Point mutations in a minibinder against a DinB-like domain-containing protein

The target is a DinB-like domain-containing protein from Actinomycetes.

Target sequence: MTDTIVPDGPVPGGPVPGGPAPGSPVPDGIVPDGKDWTWVLDEACPECGLDTRGVAPAEVGDRVRAALPGYRAALAAPGAARRPDPATWSALEYGCHVRDVFRIFDERLALMLRAEDPEFANWDQDVTAREDRYDLQDPAVVAAELVDAGERIAASWDAVRPDQWDRPARRGDGSVFTVATLSRYFLHDVEHHLHDLGVAPR

Starting minibinder, 83 residues: QREPLTESEEELAQALIAGIGDEEFAREAVYVLRTAWEEGEELAAMFFLMYVQYVYGIPDETMEVIRRAAAVRRDEVIAARRQ

Here is the predicted structure of the unmutated complex.
Amino acid sequence: MTDTIVPDGPVPGGPVPGGPAPGSPVPDGIVPDGKDWTWVLDEACPECGLDTRGVAPAEVGDRVRAALPGYRAALAAPGAARRPDPATWSALEYGCHVRDVFRIFDERLALMLRAEDPEFANWDQDVTAREDRYDLQDPAVVAAELVDAGERIAASWDAVRPDQWDRPARRGDGSVFTVATLSRYFLHDVEHHLHDLGVAPR
Amino acid sequence: QREPLTESEEELAQALIAGIGDEEFAREAVYVLRTAWEEGEELAAMFFLMYVQYVYGIPDETMEVIRRAAAVRRDEVIAARRQ
Repeated sequence: MTDTIVPDGPVPGGPVPGGPAPGSPVPDGIVPDGKDWTWVLDEACPECGLDTRGVAPAEVGDRVRAALPGYRAALAAPGAARRPDPATWSALEYGCHVRDVFRIFDERLALMLRAEDPEFANWDQDVTAREDRYDLQDPAVVAAELVDAGERIAASWDAVRPDQWDRPARRGDGSVFTVATLSRYFLHDVEHHLHDLGVAPR
Repeated sequence: QREPLTESEEELAQALIAGIGDEEFAREAVYVLRTAWEEGEELAAMFFLMYVQYVYGIPDETMEVIRRAAAVRRDEVIAARRQ
């Protein structure tokens, strides 16, 4: 499973392999597999504008909660399951993705809090989207699942103790995280896709 | 099952049709807004209109017409709930 936390990150495009333009695939046949998106920890995202260096890890739970209404609104819209073009995910597909980000990162966080310097696998979000048929899921069900998983991981972030933020982990590709840097990496994915849906709060 | 659109909701639907270009989606959008206002979810209604404008590329002047029509119906729902 390839770890693609942000669908095609700073090379814009939708998670139907996104490119520099919204909805356009990055030249996904030429982007080296296995490139991580951890660069968002070191510079502002050119697409969504988020600079994770300005995010206090302790505020991540509240920012997740603040993101949930935008996702609910996009999933409630008529045509939520319809892609705006073949290269751009629908609101439904983005909603499924973010629900799964919440679930996977909640598991990663739990692992980092209970184990010493654990390793977690890469996650291939494109394989998951195809195999789980994101395109066929029910937007109302996905909205409920997204909100539930978002509220759970927000509470998990709130429960991190001050002495736990520096606990380390490694991803299967060799990337190193702490609980703090994982929180900021995670938050970028969540807020970036609000931007992709046009529902980012100012 | 659902109550038919009211007169002010028909005005809103026509404004949305002009911006969206799809009558079925525009009319369903009015039902989404009705539900949000009846439940007191003003923030959800606001995000929904932001989403619609973004997805359909609705120009700002057309969106202003939509917002004015929406405000008329929203205020009716709020007033009716206070009665």

All structures and binding changes are computed rather than measured, and reflect how a structure prediction model judges each variant's interface.

The first candidate carries F25N, in the binder's second helix, and gives a predicted loss in binding. The mutation trades an aromatic ring for a small polar amide. Neither this candidate nor the starting design is placed reliably on the target, so contacts cannot explain the difference.

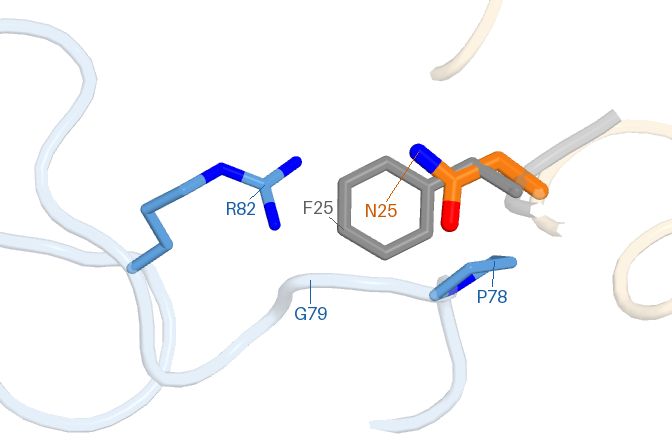
F25N with target Pro78, Gly79 and Arg82; close-ups show the old side chain in gray, the new one in orange and target residues in blue. The close-ups each come from a single predicted structure, whose polar contacts are dashed; some don't hold up in repeat predictions, and the text doesn't count them.

E41K, also made on the starting design, is expected to hurt. It reverses the charge of a binder loop residue, and the binding mode stays unresolved.

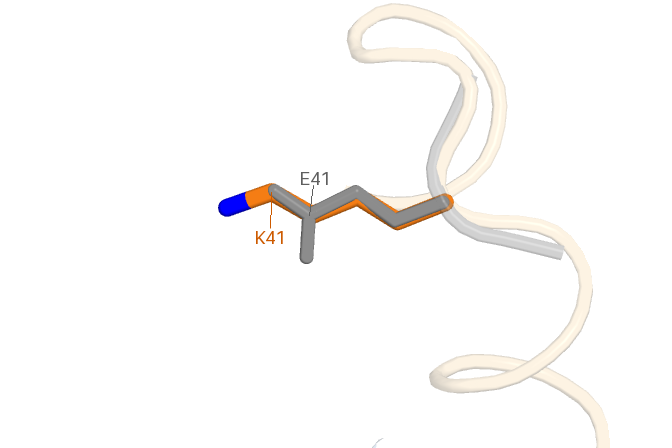
E41K, with the old binder laid onto the new pose and no target residue near enough to draw.

With Y54I, in the third helix, the design is a poorer predicted binder. A branched aliphatic side chain replaces the phenol ring, again without a dependable complex to interpret.

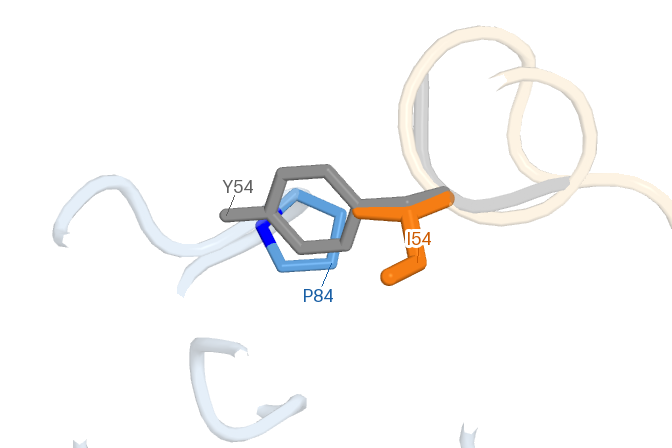
Y54I and target Pro84, with the old binder laid onto the new pose.

E41Q returns to the loop and brings a predicted loss. Glutamine keeps roughly the shape of glutamate but, like lysine, lacks its negative charge. This hints that the charge matters, although the placement is too uncertain to identify a partner.

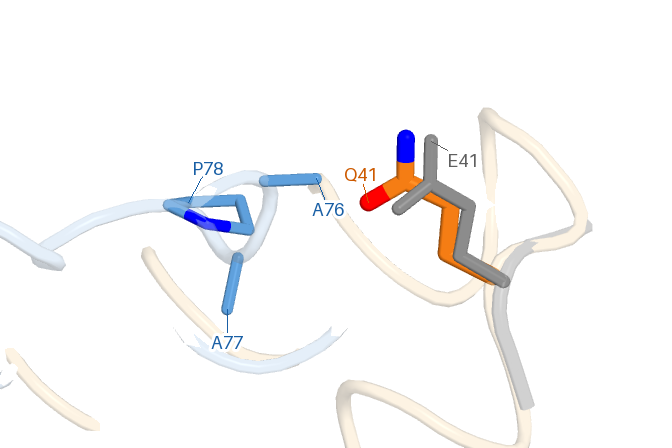
E41Q and target Ala76, Ala77 and Pro78, with the old binder superposed on the new pose.

The next mutation, E28R in the second helix, is expected to hurt. It substitutes a longer, positive side chain for an acidic one, and no trustworthy contacts are available to explain the effect.

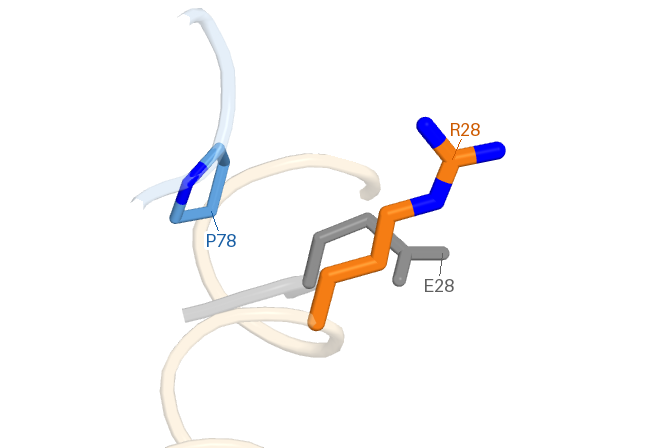
E28R with target Pro78.

Y56I, in the third helix, yields a poorer predicted binder. The docking remains uncertain, leaving the role of the lost ring unclear. The starting sequence is still the working design.

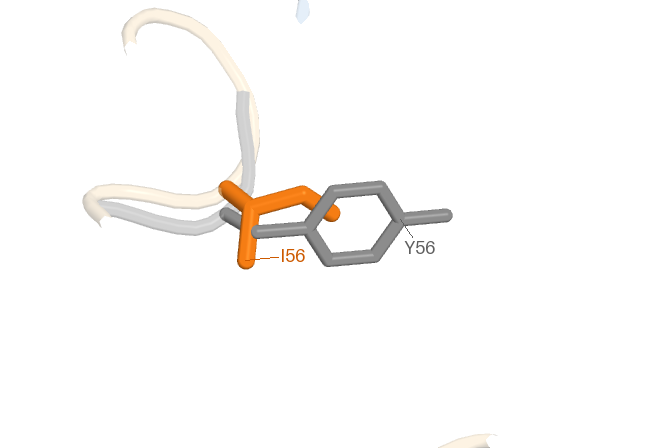
Y56I, with the old binder superposed on the new pose and no target residue within drawing range.

F25Y produces a large predicted gain. The binder now adopts a well-defined position, in which Tyr25 rests against target Pro78 and hydrogen bonds to its backbone. Tyrosine differs from phenylalanine only by a hydroxyl, which plausibly fixes the ring against this target loop by donating to an exposed carbonyl. This candidate becomes the working design.

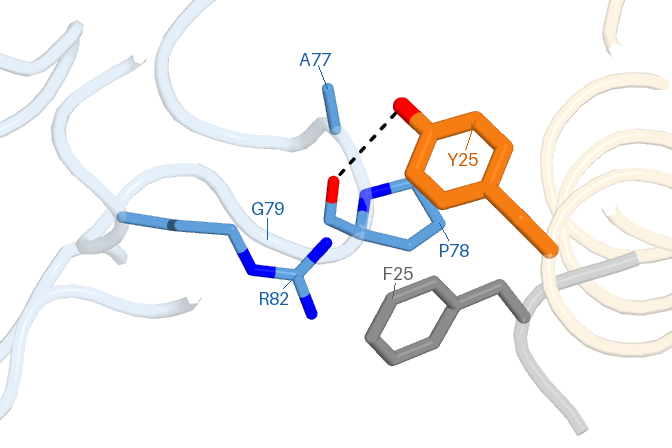
F25Y with target Ala77, Pro78, Gly79 and Arg82.

At the same position, Y25W causes a large predicted loss. The defined pose disappears, and with it the packing and hydrogen bond to target Pro78. Taken together, the variants suggest that the site suits a single ring with a donor at its tip: asparagine lacks the ring, phenylalanine lacks the donor, and tryptophan is bulkier with its donor elsewhere.

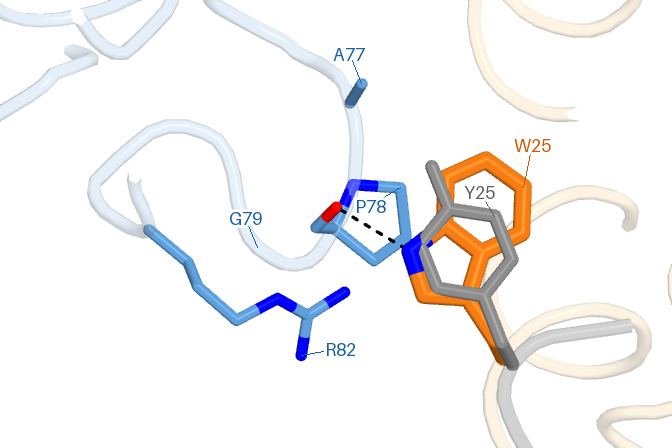
Y25W with target Ala77, Pro78, Gly79 and Arg82.

A44W, in the third helix, makes a much poorer predicted binder. Ala44 only grazes target Ala73, whereas Trp44 lies across Pro69, Arg72, Ala73 and Ala76 of the target helix. Meanwhile, binder Leu43 loses its contact with Pro69. The indole may act as a wedge where the helices need to approach closely, so that its added contacts come at the expense of the overall fit.

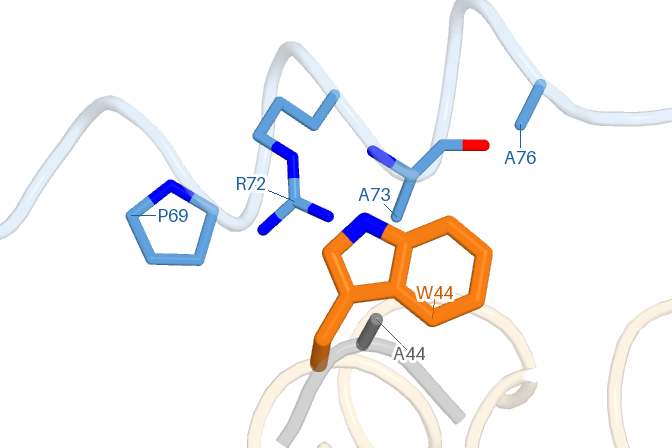
A44W with target Pro69, Arg72, Ala73 and Ala76.

V55L, further along the third helix, leaves predicted binding essentially unchanged. Val55 has no consistent contact with the target, and the longer leucine merely brushes target Pro84, as might be expected at the edge of an interface. The working design keeps valine.

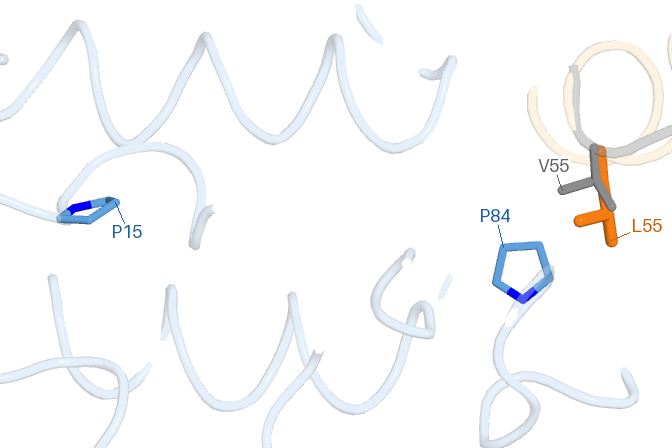
V55L with target Pro15 and Pro84.

E41K, now made on the design carrying Tyr25, is expected to hurt severely. In this background, Glu41 forms a salt bridge with target Arg72, while the lysine variant can no longer be placed with confidence. Replacing an attraction with a likely repulsion would account for this, and it agrees with the earlier results for lysine and glutamine.

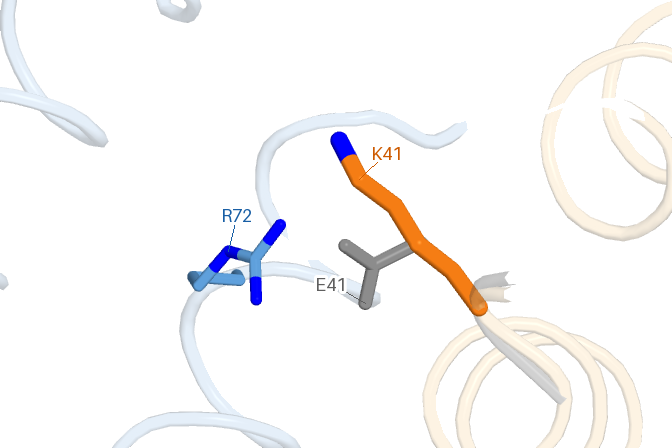
E41K and target Arg72, with the variant laid onto the earlier design's pose.

The Y54N candidate shows a large predicted loss. Tyr54 lies against Asp196, Leu197 and Gly198, where a target helix gives way to a loop. Asn54 hydrogen bonds to the Gly198 backbone but packs against that residue alone, and binder Tyr51 loses contact with target Ala91. The new bond apparently cannot make up for the surface that the ring covers.

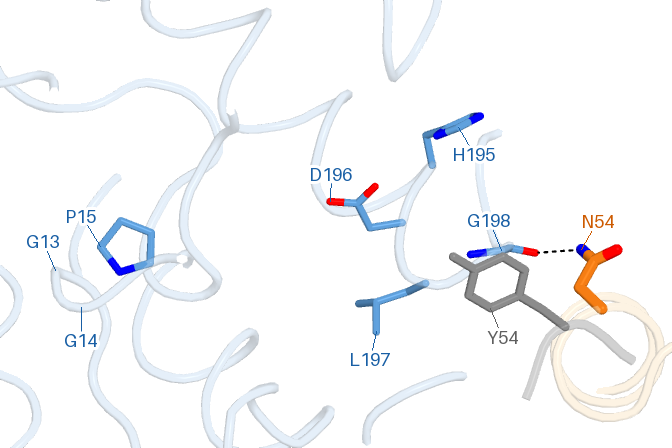
Y54N with nearby target residues, including Pro15, Asp196, Leu197 and Gly198.

Y54H is expected to help greatly. His54 preserves the packing against target Asp196, Leu197 and Gly198 and adds a hydrogen bond to the Asp196 backbone. A compact, flat ring with polar nitrogens seems well suited to this helix end, where backbone carbonyls tend to be available. Neither isoleucine nor asparagine offers that combination. His54 joins Tyr25 in the working design.

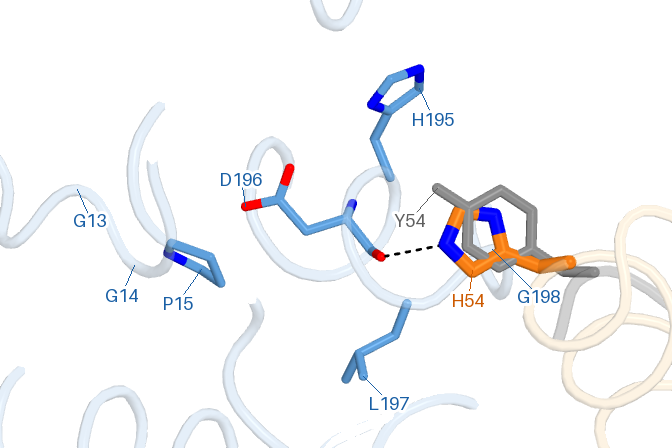
Y54H with nearby target residues, including Pro15, Asp196, Leu197 and Gly198.

E28I, in the second helix, results in a predicted loss. Both glutamate and isoleucine sit against target Pro78, so the contacts do not explain the outcome. Because arginine also fares worse here in the starting background, the negative charge may contribute. Glu28 is retained.

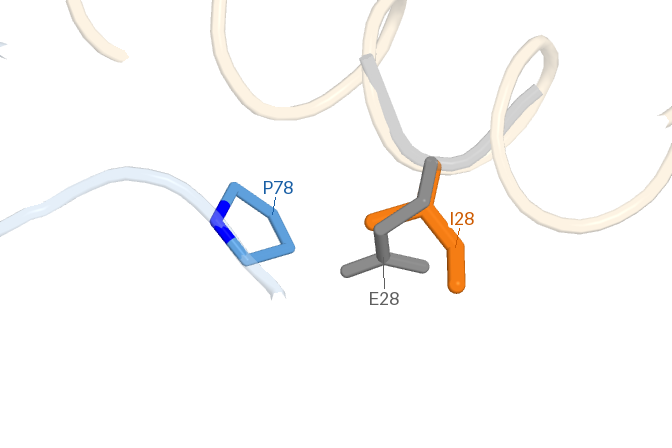
E28I with target Pro78.

A36F, also in the second helix, gives a better predicted binder. Ala36 makes no lasting contact with the target, whereas Phe36 reaches Arg72, Ala73 and Ala76. Nearby, binder Val32 now meets Ala76, Glu39 forms a salt bridge with Arg72, and Glu41 adds packing against the same arginine. In exchange, Tyr51 loses contact with target Ala91 and His54 with target Asp196. The ring probably fills space above the target's small alanines and seats the second helix more closely. The mutation is carried forward.

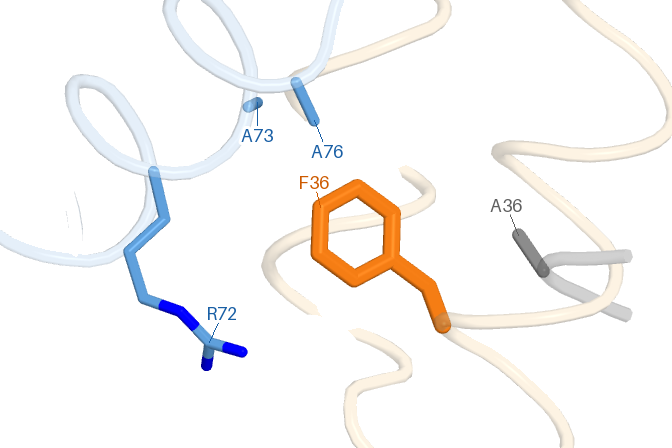
A36F with target Arg72, Ala73 and Ala76.

The best design overall combines F25Y, A36F and Y54H. It is a far better predicted binder than the starting design, and its interface is modelled with confidence.

Final sequence: QREPLTESEEELAQALIAGIGDEEYAREAVYVLRTFWEEGEELAAMFFLMYVQHVYGIPDETMEVIRRAAAVRRDEVIAARRQ

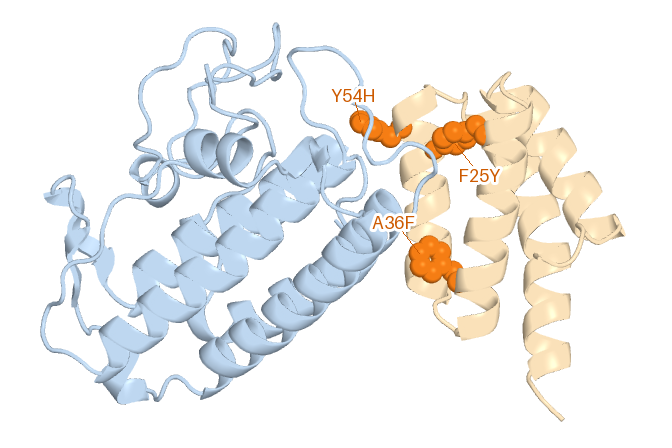
The final complex, with the target in pale blue, the binder in pale orange and the side chains that differ from the start as orange spheres.

For this target, the predictions favor a binder whose helices cover a surface rich in alanine and proline with aromatic and aliphatic side chains. On the binder's third helix, Leu43 and Phe47 meet target Pro69, with Phe47 extending to Gly70, Val199 and Pro201. Phe48 covers target Ala73, Ala77 and Pro78, Met50 touches Val199, and Tyr51 spans Ala74, Ala77, Leu197 and Val199. These binder positions are not varied, so their importance is inferred from the modelled contacts alone.

Among the varied positions, the predictions favor tyrosine at 25 against target Pro78, phenylalanine at 36 over Arg72, Ala73 and Ala76, and histidine at 54 beside Leu197 and Gly198. The backbone hydrogen bonds that accompany the introduction of Tyr25 and His54 are not evident in the final complex, making ring packing their more consistent feature. Glutamate is preferred at 28 and at 41, where it shares target Arg72 with binder Glu39. The changes expected to hurt, and so best avoided, are removing either preferred glutamate, putting asparagine or tryptophan at 25, giving up the ring at 54, and crowding position 44 with a side chain as large as tryptophan.